The starting design is an 88-residue minibinder modelled against an MmcQ/YjbR family DNA-binding protein from Actinomycetota. It meets the target with its third and fourth helices and neighbouring loops. Every structure and binding outcome here is computed, not measured.

Target: MRARELRALCLEFNAAVEEFPFGPETSVFKVLGKMFALSALDGTPLTVNLKCDPDDAIRLREEHPAIAPGYHMNKRHWNTVTVGELPDRMVRELVEDSYDLVVAGLPRAERLRLDRG

Starting design: SDRTYTLAEVVEAFKKALEKLAARQGISVQVFYEDEAFATGLKMIRNVVKSNGGTISDEEAVNLVESVMDMFPEPEETEDIDIEELLQ

Structure prediction before any mutation:
């Protein structure tokens, strides 16, 4: 999976937007103001930081060299994924899981807005 | 708001937001200050404020602080960031 495909994947989710709160070199993908993915899309190797269930994060890191503790982020809840070292299907699942975790943490009123649209 | 904020004010707002988060979780805020994400958040704040010439708008400050706060563990329900409230 290349940077253009990773960006397109992150933007496929309902209400997903791309922002640059830290400057133009870092894409932050948000749903209703909450970050679910962060990537320097021009980086080599291509990586993405994703939110993850803490127990799943430990298991994934043990099973996959491409999955490491979240760089620059809380390492219990965030992973850094080296995208080119995993099957595209697995990257899609990890991004979706991150999005779903963030949505589950939204206030009920905001979750209802996503259901409507 | 038409107000702008300095680096010191944005850093203080970030620290205050972490204090509120720690209180909601029933932990010491020191847990967050020792997390790598805190040093990273300070660096990101510093870089953005400098790139804007030493001050940033309220909208930019809110977005910046909310974004660095997302790097920390949060309770299921969260509060909106209000920089003026955090600074008093």
């Amino acid at each position: 999976m290349r940077a253009r495909e990773l960006r397109a994947l992150c933007l496929e989710f309902n209400a997903a937007v791309e922002e640059f709160p830290f400057g133009p070199e870092t894409s932050v993908f948000k749903v209703l103001g909450k970050m679910f993915a962060l990537s320097a899309l021009d980086g080599t190797p291509l990586t993405v930081n994703l939110k993850c269930d803490p127990d799943d994060a430990i298991r994934l890191r043990e099973e996959h060299p491409a999955i490491a503790p979240g760089y620059h982020m809380n390492k219990r809840h965030w992973n850094t994924v080296t995208v080119g070292e995993l099957p595209d299907r697995m990257v899609r699942e990890l991004v979706e899981d991150s999005y779903d975790l963030v949505v589950a943490g939204l206030p009920r009123a905001e979750r209802l807005r996503l259901d409507r649209g | 708001s038409d107000r702008t904020y300095t680096l010191a004010e944005v850093v203080e707002a970030f620290k205050k937001a972490l204090e509120k988060l720690a209180a909601r979780q029933g932990i010491s805020v020191q847990v967050f200050y020792e997390d790598e994400a805190f040093a990273t958040g300070l660096k990101m704040i510093r870089n953005v404020v400098k790139s804007n010439g030493g001050t940033i708008s309220d909208e930019e400050a809110v977005n910046l602080v909310e974004s660095v706060m997302d790097m920390f563990p949060e309770p299921e329900e969260t509060e909106d960031i209000d920089i003026e409230e955090l600074l008093q």

The binder's M44, V48, L64, S67, V68 and M71 gather around the target's exposed F22. Nearby, the binder's D35, E36, A37 and T40 meet the target loop from H72 to K75, while its D70 and E74 form salt bridges with the target's K34. Each step makes swaps in the template, the best design so far, and is compared with it.

Modelling of S67->D places it far below the template. The serine, on helix 4, lies against the target's P21 and F22 and hydrogen-bonds to its K30. Aspartate might seem a natural partner for lysine, but the variant has no reliable pose, perhaps because a charge is costly to bury beside nonpolar rings.

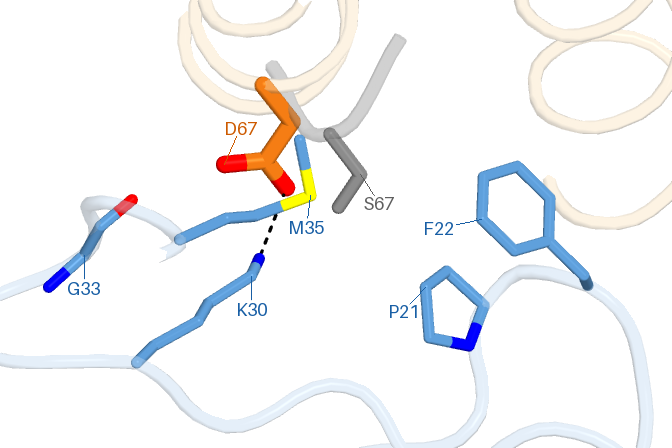
S67->D near the target's P21, F22 and K30, with the old side chain gray, the new one orange and target residues blue. Here and below, any dashes link polar atoms that lie close in one sampled model; the text follows the consensus of the predictions, so the two can differ.

The M44->R + S67->T change is predicted to help binding, and it becomes the template. On helix 3, arginine leans on the target's F22 as methionine does. Threonine keeps serine's contacts and, with its extra methyl group, also packs against the target's V28 and K30. Fuller packing may explain the gain, though neither swap can be credited alone.

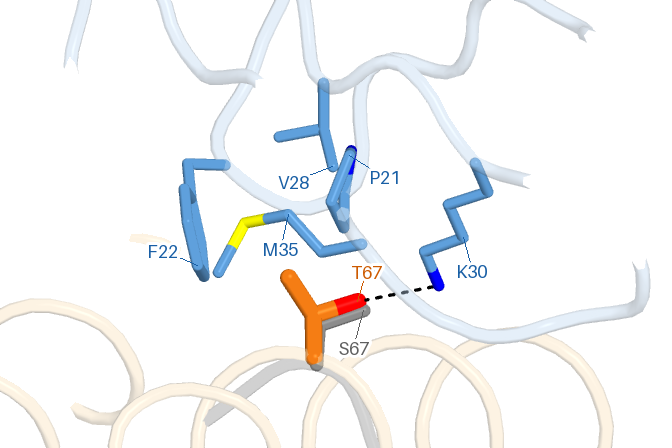
S67->T among the target's P21, F22, V28 and K30.

If A37->P + T67->S goes ahead, the template is expected to remain the better binder. Proline still touches the target's M73, but lacks the backbone amide hydrogen that helices normally use. Serine keeps the hydrogen bond to the target's K30 while giving up the packing on V28 and K30. Either swap could be responsible.

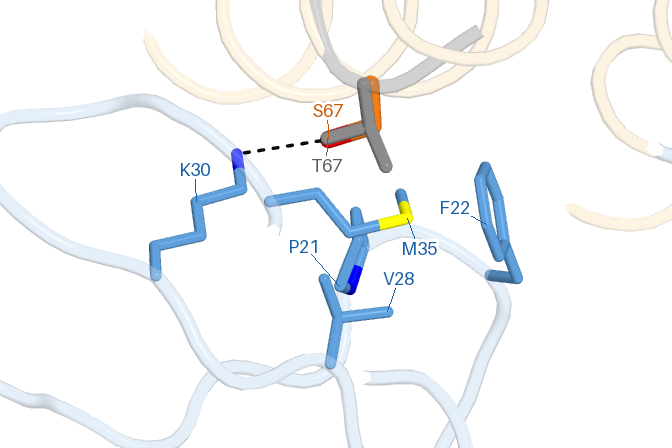
T67->S beside the target's F22, V28 and K30.

The complex bearing M71->Q is likely far looser than the template's, and no dependable pose emerges. This helix 4 methionine nestles among the target's F22, M35 and M73, while its backbone bonds to that of the target's N74. Glutamine is similar in length, but its polar amide probably suits these greasy neighbours poorly.

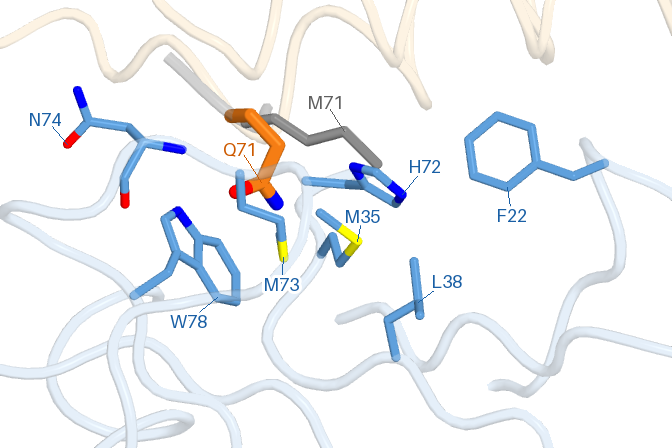
M71->Q laid onto the template's pose, near the target's F22, M35, M73 and N74.

For E36->N + N63->D, the prediction is strongly unfavorable, with no clear placement on the target. In the template, E36 on helix 3 rests on the target's H72 and pairs with its K75, and N63 on helix 4 hydrogen-bonds to its K30. The first swap removes a charge and the second adds one; their effects cannot be separated.

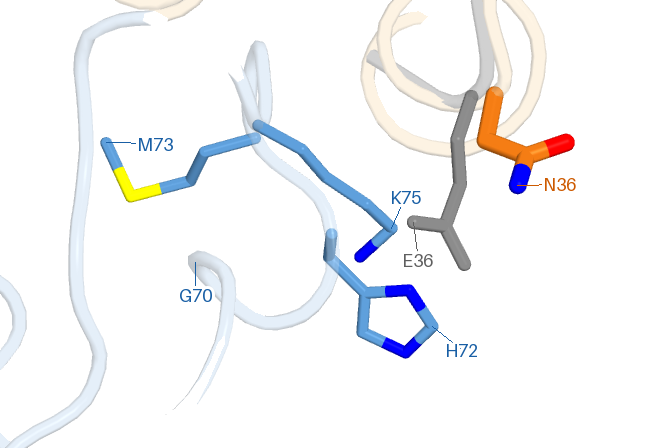
E36->N laid onto the template's pose, near the target's H72 and K75.

With T40->L + R44->L, the modelled complex weakens. The two helix 3 leucines maintain contact with the target's H72 and F22, respectively, but position 40 loses its hydrogen bond, and the binder's M71 slips off the target's M35. Making this face greasier does not pay here, although the share of each swap is unknown.

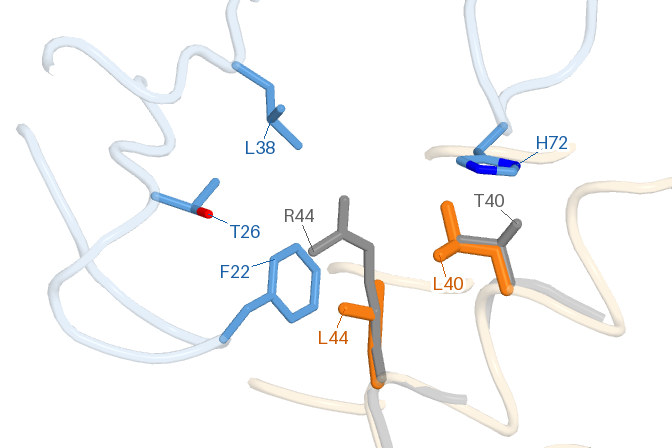
T40->L + R44->L beside the target's H72 and F22.

Prediction places L64->A + P73->L about level with the template, which stays. On helix 4, alanine only grazes the target's P21 and F22, where leucine presses on F22. In the following loop, leucine loses proline's hold on the target's N74 and H77. New contacts may compensate: the binder's N63 reaches the target's P21, and its E74 trades the target's K34 for H77.

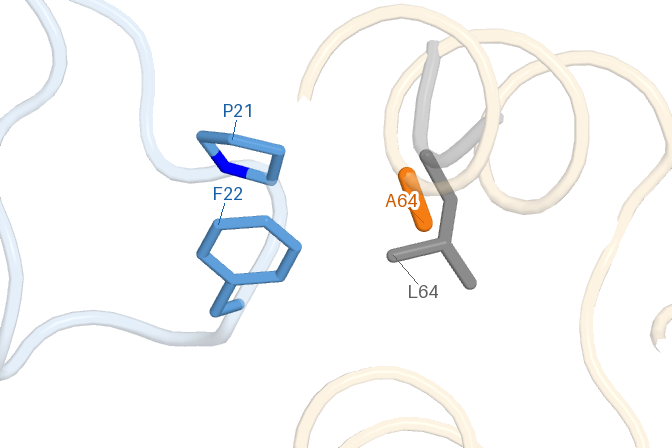
L64->A near the target's P21 and F22.

The T40->S change is computed to help binding and is carried forward. Serine preserves threonine's packing and hydrogen bond with the target's H72, and adds a bond to that residue's backbone. The binder's E36 also bonds to this backbone, and its N63 to the target's E19. Removing the methyl group may let helix 3 settle more comfortably against the loop.

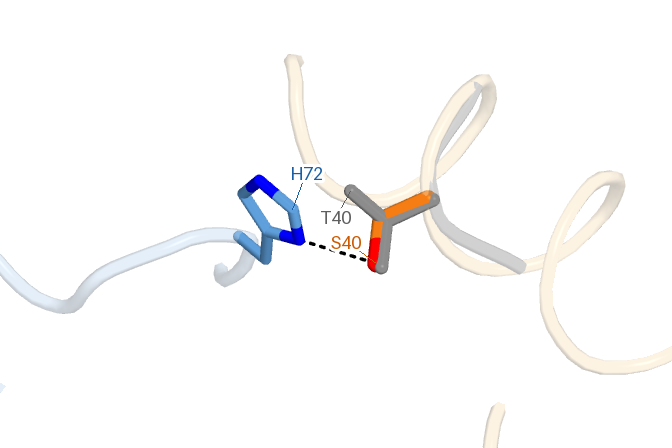
T40->S against the target's H72.

If R44->M + T67->S goes ahead, the template is predicted to be by far the better binder. Both positions return to their starting residues. Methionine still touches the target's F22, but serine sheds the packing on V28 and K30, and the binder's bonds to the target's E19 and H72 backbone vanish. This supports keeping R44 and T67 together, without showing which matters more.

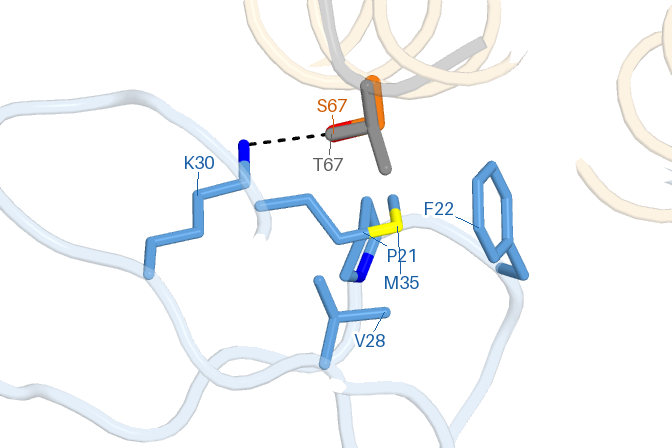
T67->S near the target's P21, F22, V28 and K30.

The complex bearing S40->W is likely about as tight as the template's, so serine stays. Tryptophan forfeits both hydrogen bonds to the target's H72 but still packs against it. A broad ring against histidine may repay the loss, which suggests that neither small size nor a hydroxyl is essential here.

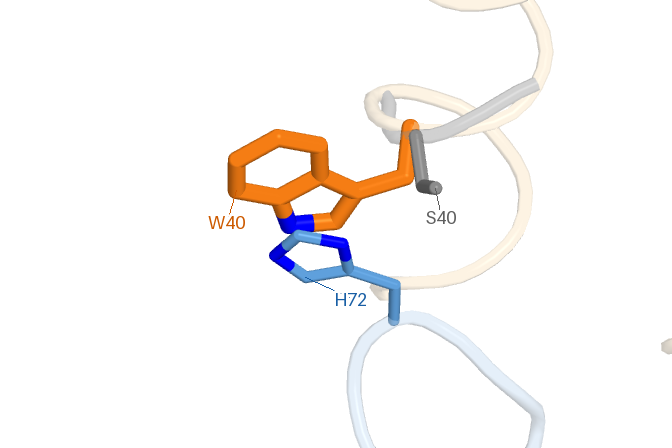
S40->W beside the target's H72.

For D70->F, the computed effect is strongly unfavorable. The helix 4 aspartate forms a salt bridge with the target's K34 and accepts a hydrogen bond from the backbone of its M35. Phenylalanine packs on both and on G33, yet can make neither polar interaction. Extra surface contact appears a poor substitute.

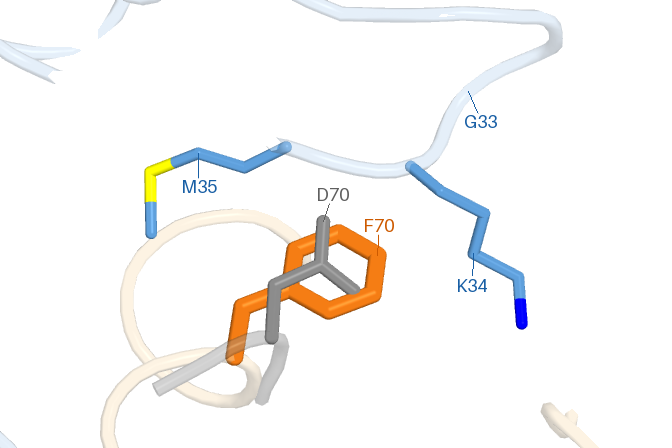
D70->F against the target's G33, K34 and M35.

With E76->R, the predicted complex weakens sharply and has no trustworthy pose. This loop glutamate simply rests on the target's G105, which does little to explain so large an effect. One possibility is that a positive charge is unwelcome near the target's K34 and K51.

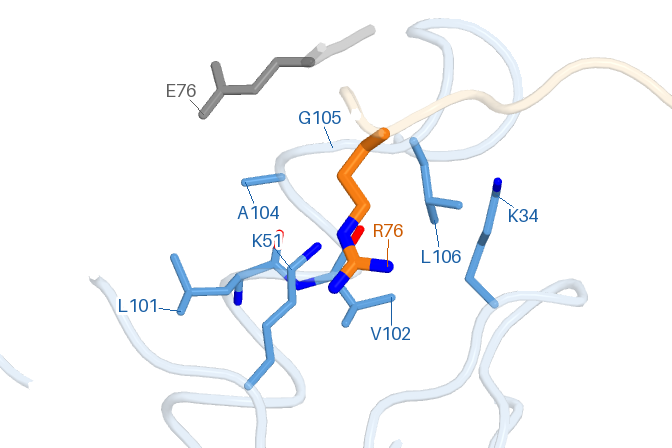
E76->R laid onto the template's pose, near the target's K34, K51 and G105.

Modelling of P73->Q places it below the template. Proline packs on the target's N74 and H77, whereas glutamine merely brushes its K51, and the binder's bonds to the target's H72 backbone disappear. Proline may help position the loop. Still, leucine is tolerated here alongside L64->A, so the ring is not always required.

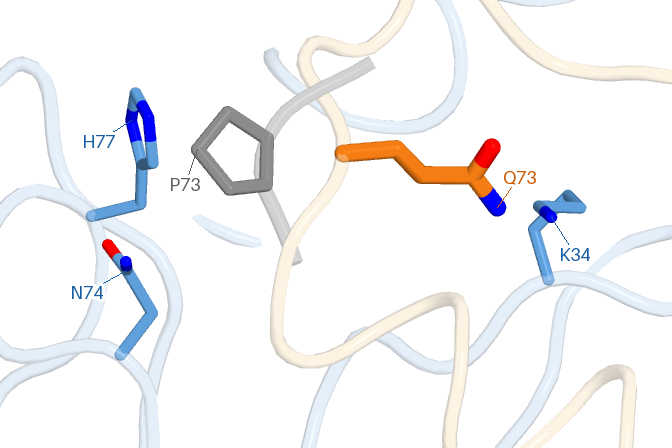
P73->Q near the target's N74 and H77.

The E77->W change is predicted to be roughly neutral for binding and is not kept. In the template, this loop glutamate forms a salt bridge with the target's R111 and a backbone bond with its G105. Tryptophan exchanges both for packing on the target's P107, suggesting that the salt bridge is dispensable.

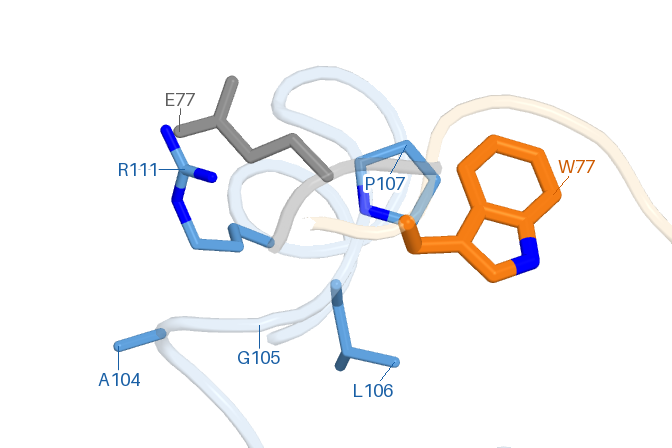
E77->W near the target's G105, P107 and R111.

If D70->L + E79->L goes ahead, the template is expected to bind far better. Leucine at 70 touches the target's K34 and M35 but, like phenylalanine, loses the salt bridge and hydrogen bond. Loop position 79 has no lasting target contact with either side chain. Losing D70 is the likelier cause, though the second swap may contribute.

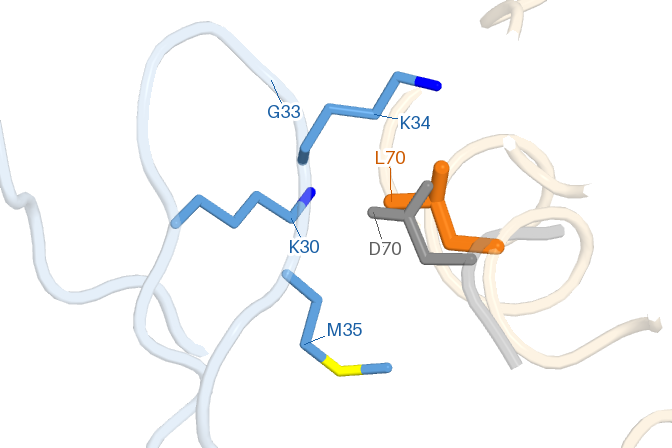
D70->L beside the target's K34 and M35.

The complex bearing E77->G is likely tighter than the template's, and the swap is kept. Glycine gives up the salt bridge to the target's R111 but, unlike tryptophan, retains the backbone bond to its G105. Glycine's flexibility may let the loop make that bond with less strain; the contacts alone do not explain the gain.

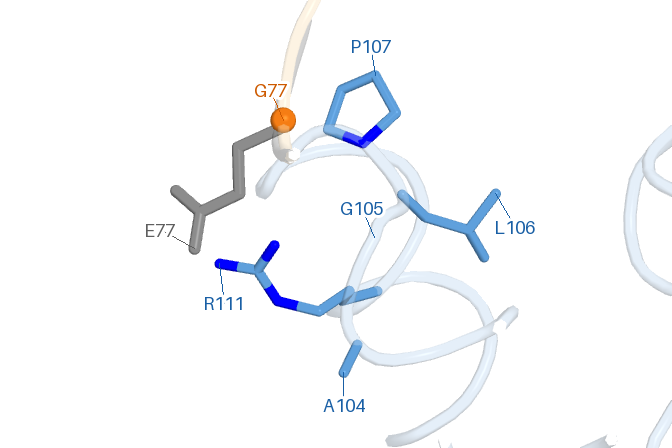
E77->G near the target's G105, P107 and R111.

The best design overall carries T40->S + M44->R + S67->T + E77->G. It has a confidently modelled interface and is predicted to bind far better than the starting design.

Final design: SDRTYTLAEVVEAFKKALEKLAARQGISVQVFYEDEAFASGLKRIRNVVKSNGGTISDEEAVNLVETVMDMFPEPEGTEDIDIEELLQ

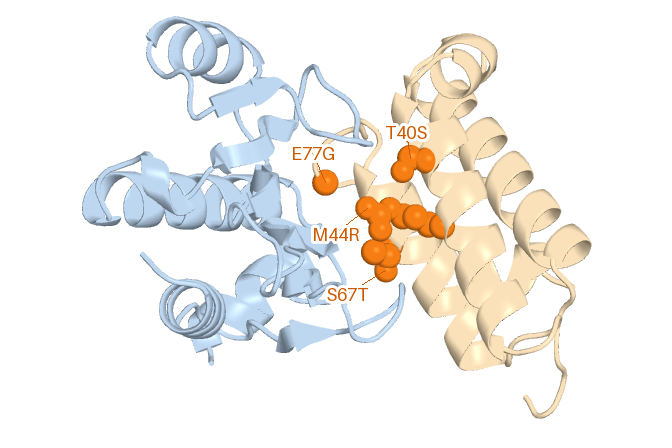
The final complex, with the target pale blue, the binder pale orange and side chains that differ from the start as orange spheres.

The predictions favor a mostly nonpolar cradle for the target's F22, formed by the binder's R44, V48, L64, T67, V68 and M71. Within it, they favor methionine at 71 and, with arginine at 44, threonine at 67, which both packs and hydrogen-bonds to the target's K30. Around it, they favor aspartate at 70 for the target's K34 and M35 backbone, serine or tryptophan at 40 against its H72, proline at 73 against its N74 and H77, and glycine at 77 beside its G105. The binder's E36 and N63, facing the target's K75 and K30, are best retained, though they are changed only as a pair.

The same predictions argue against aspartate at binder position 67, glutamine at 71 or 73, arginine at 76, and hydrophobic replacements at 70. In these models, the target prefers close nonpolar packing around F22 and well-placed polar partners for its lysines and exposed backbone.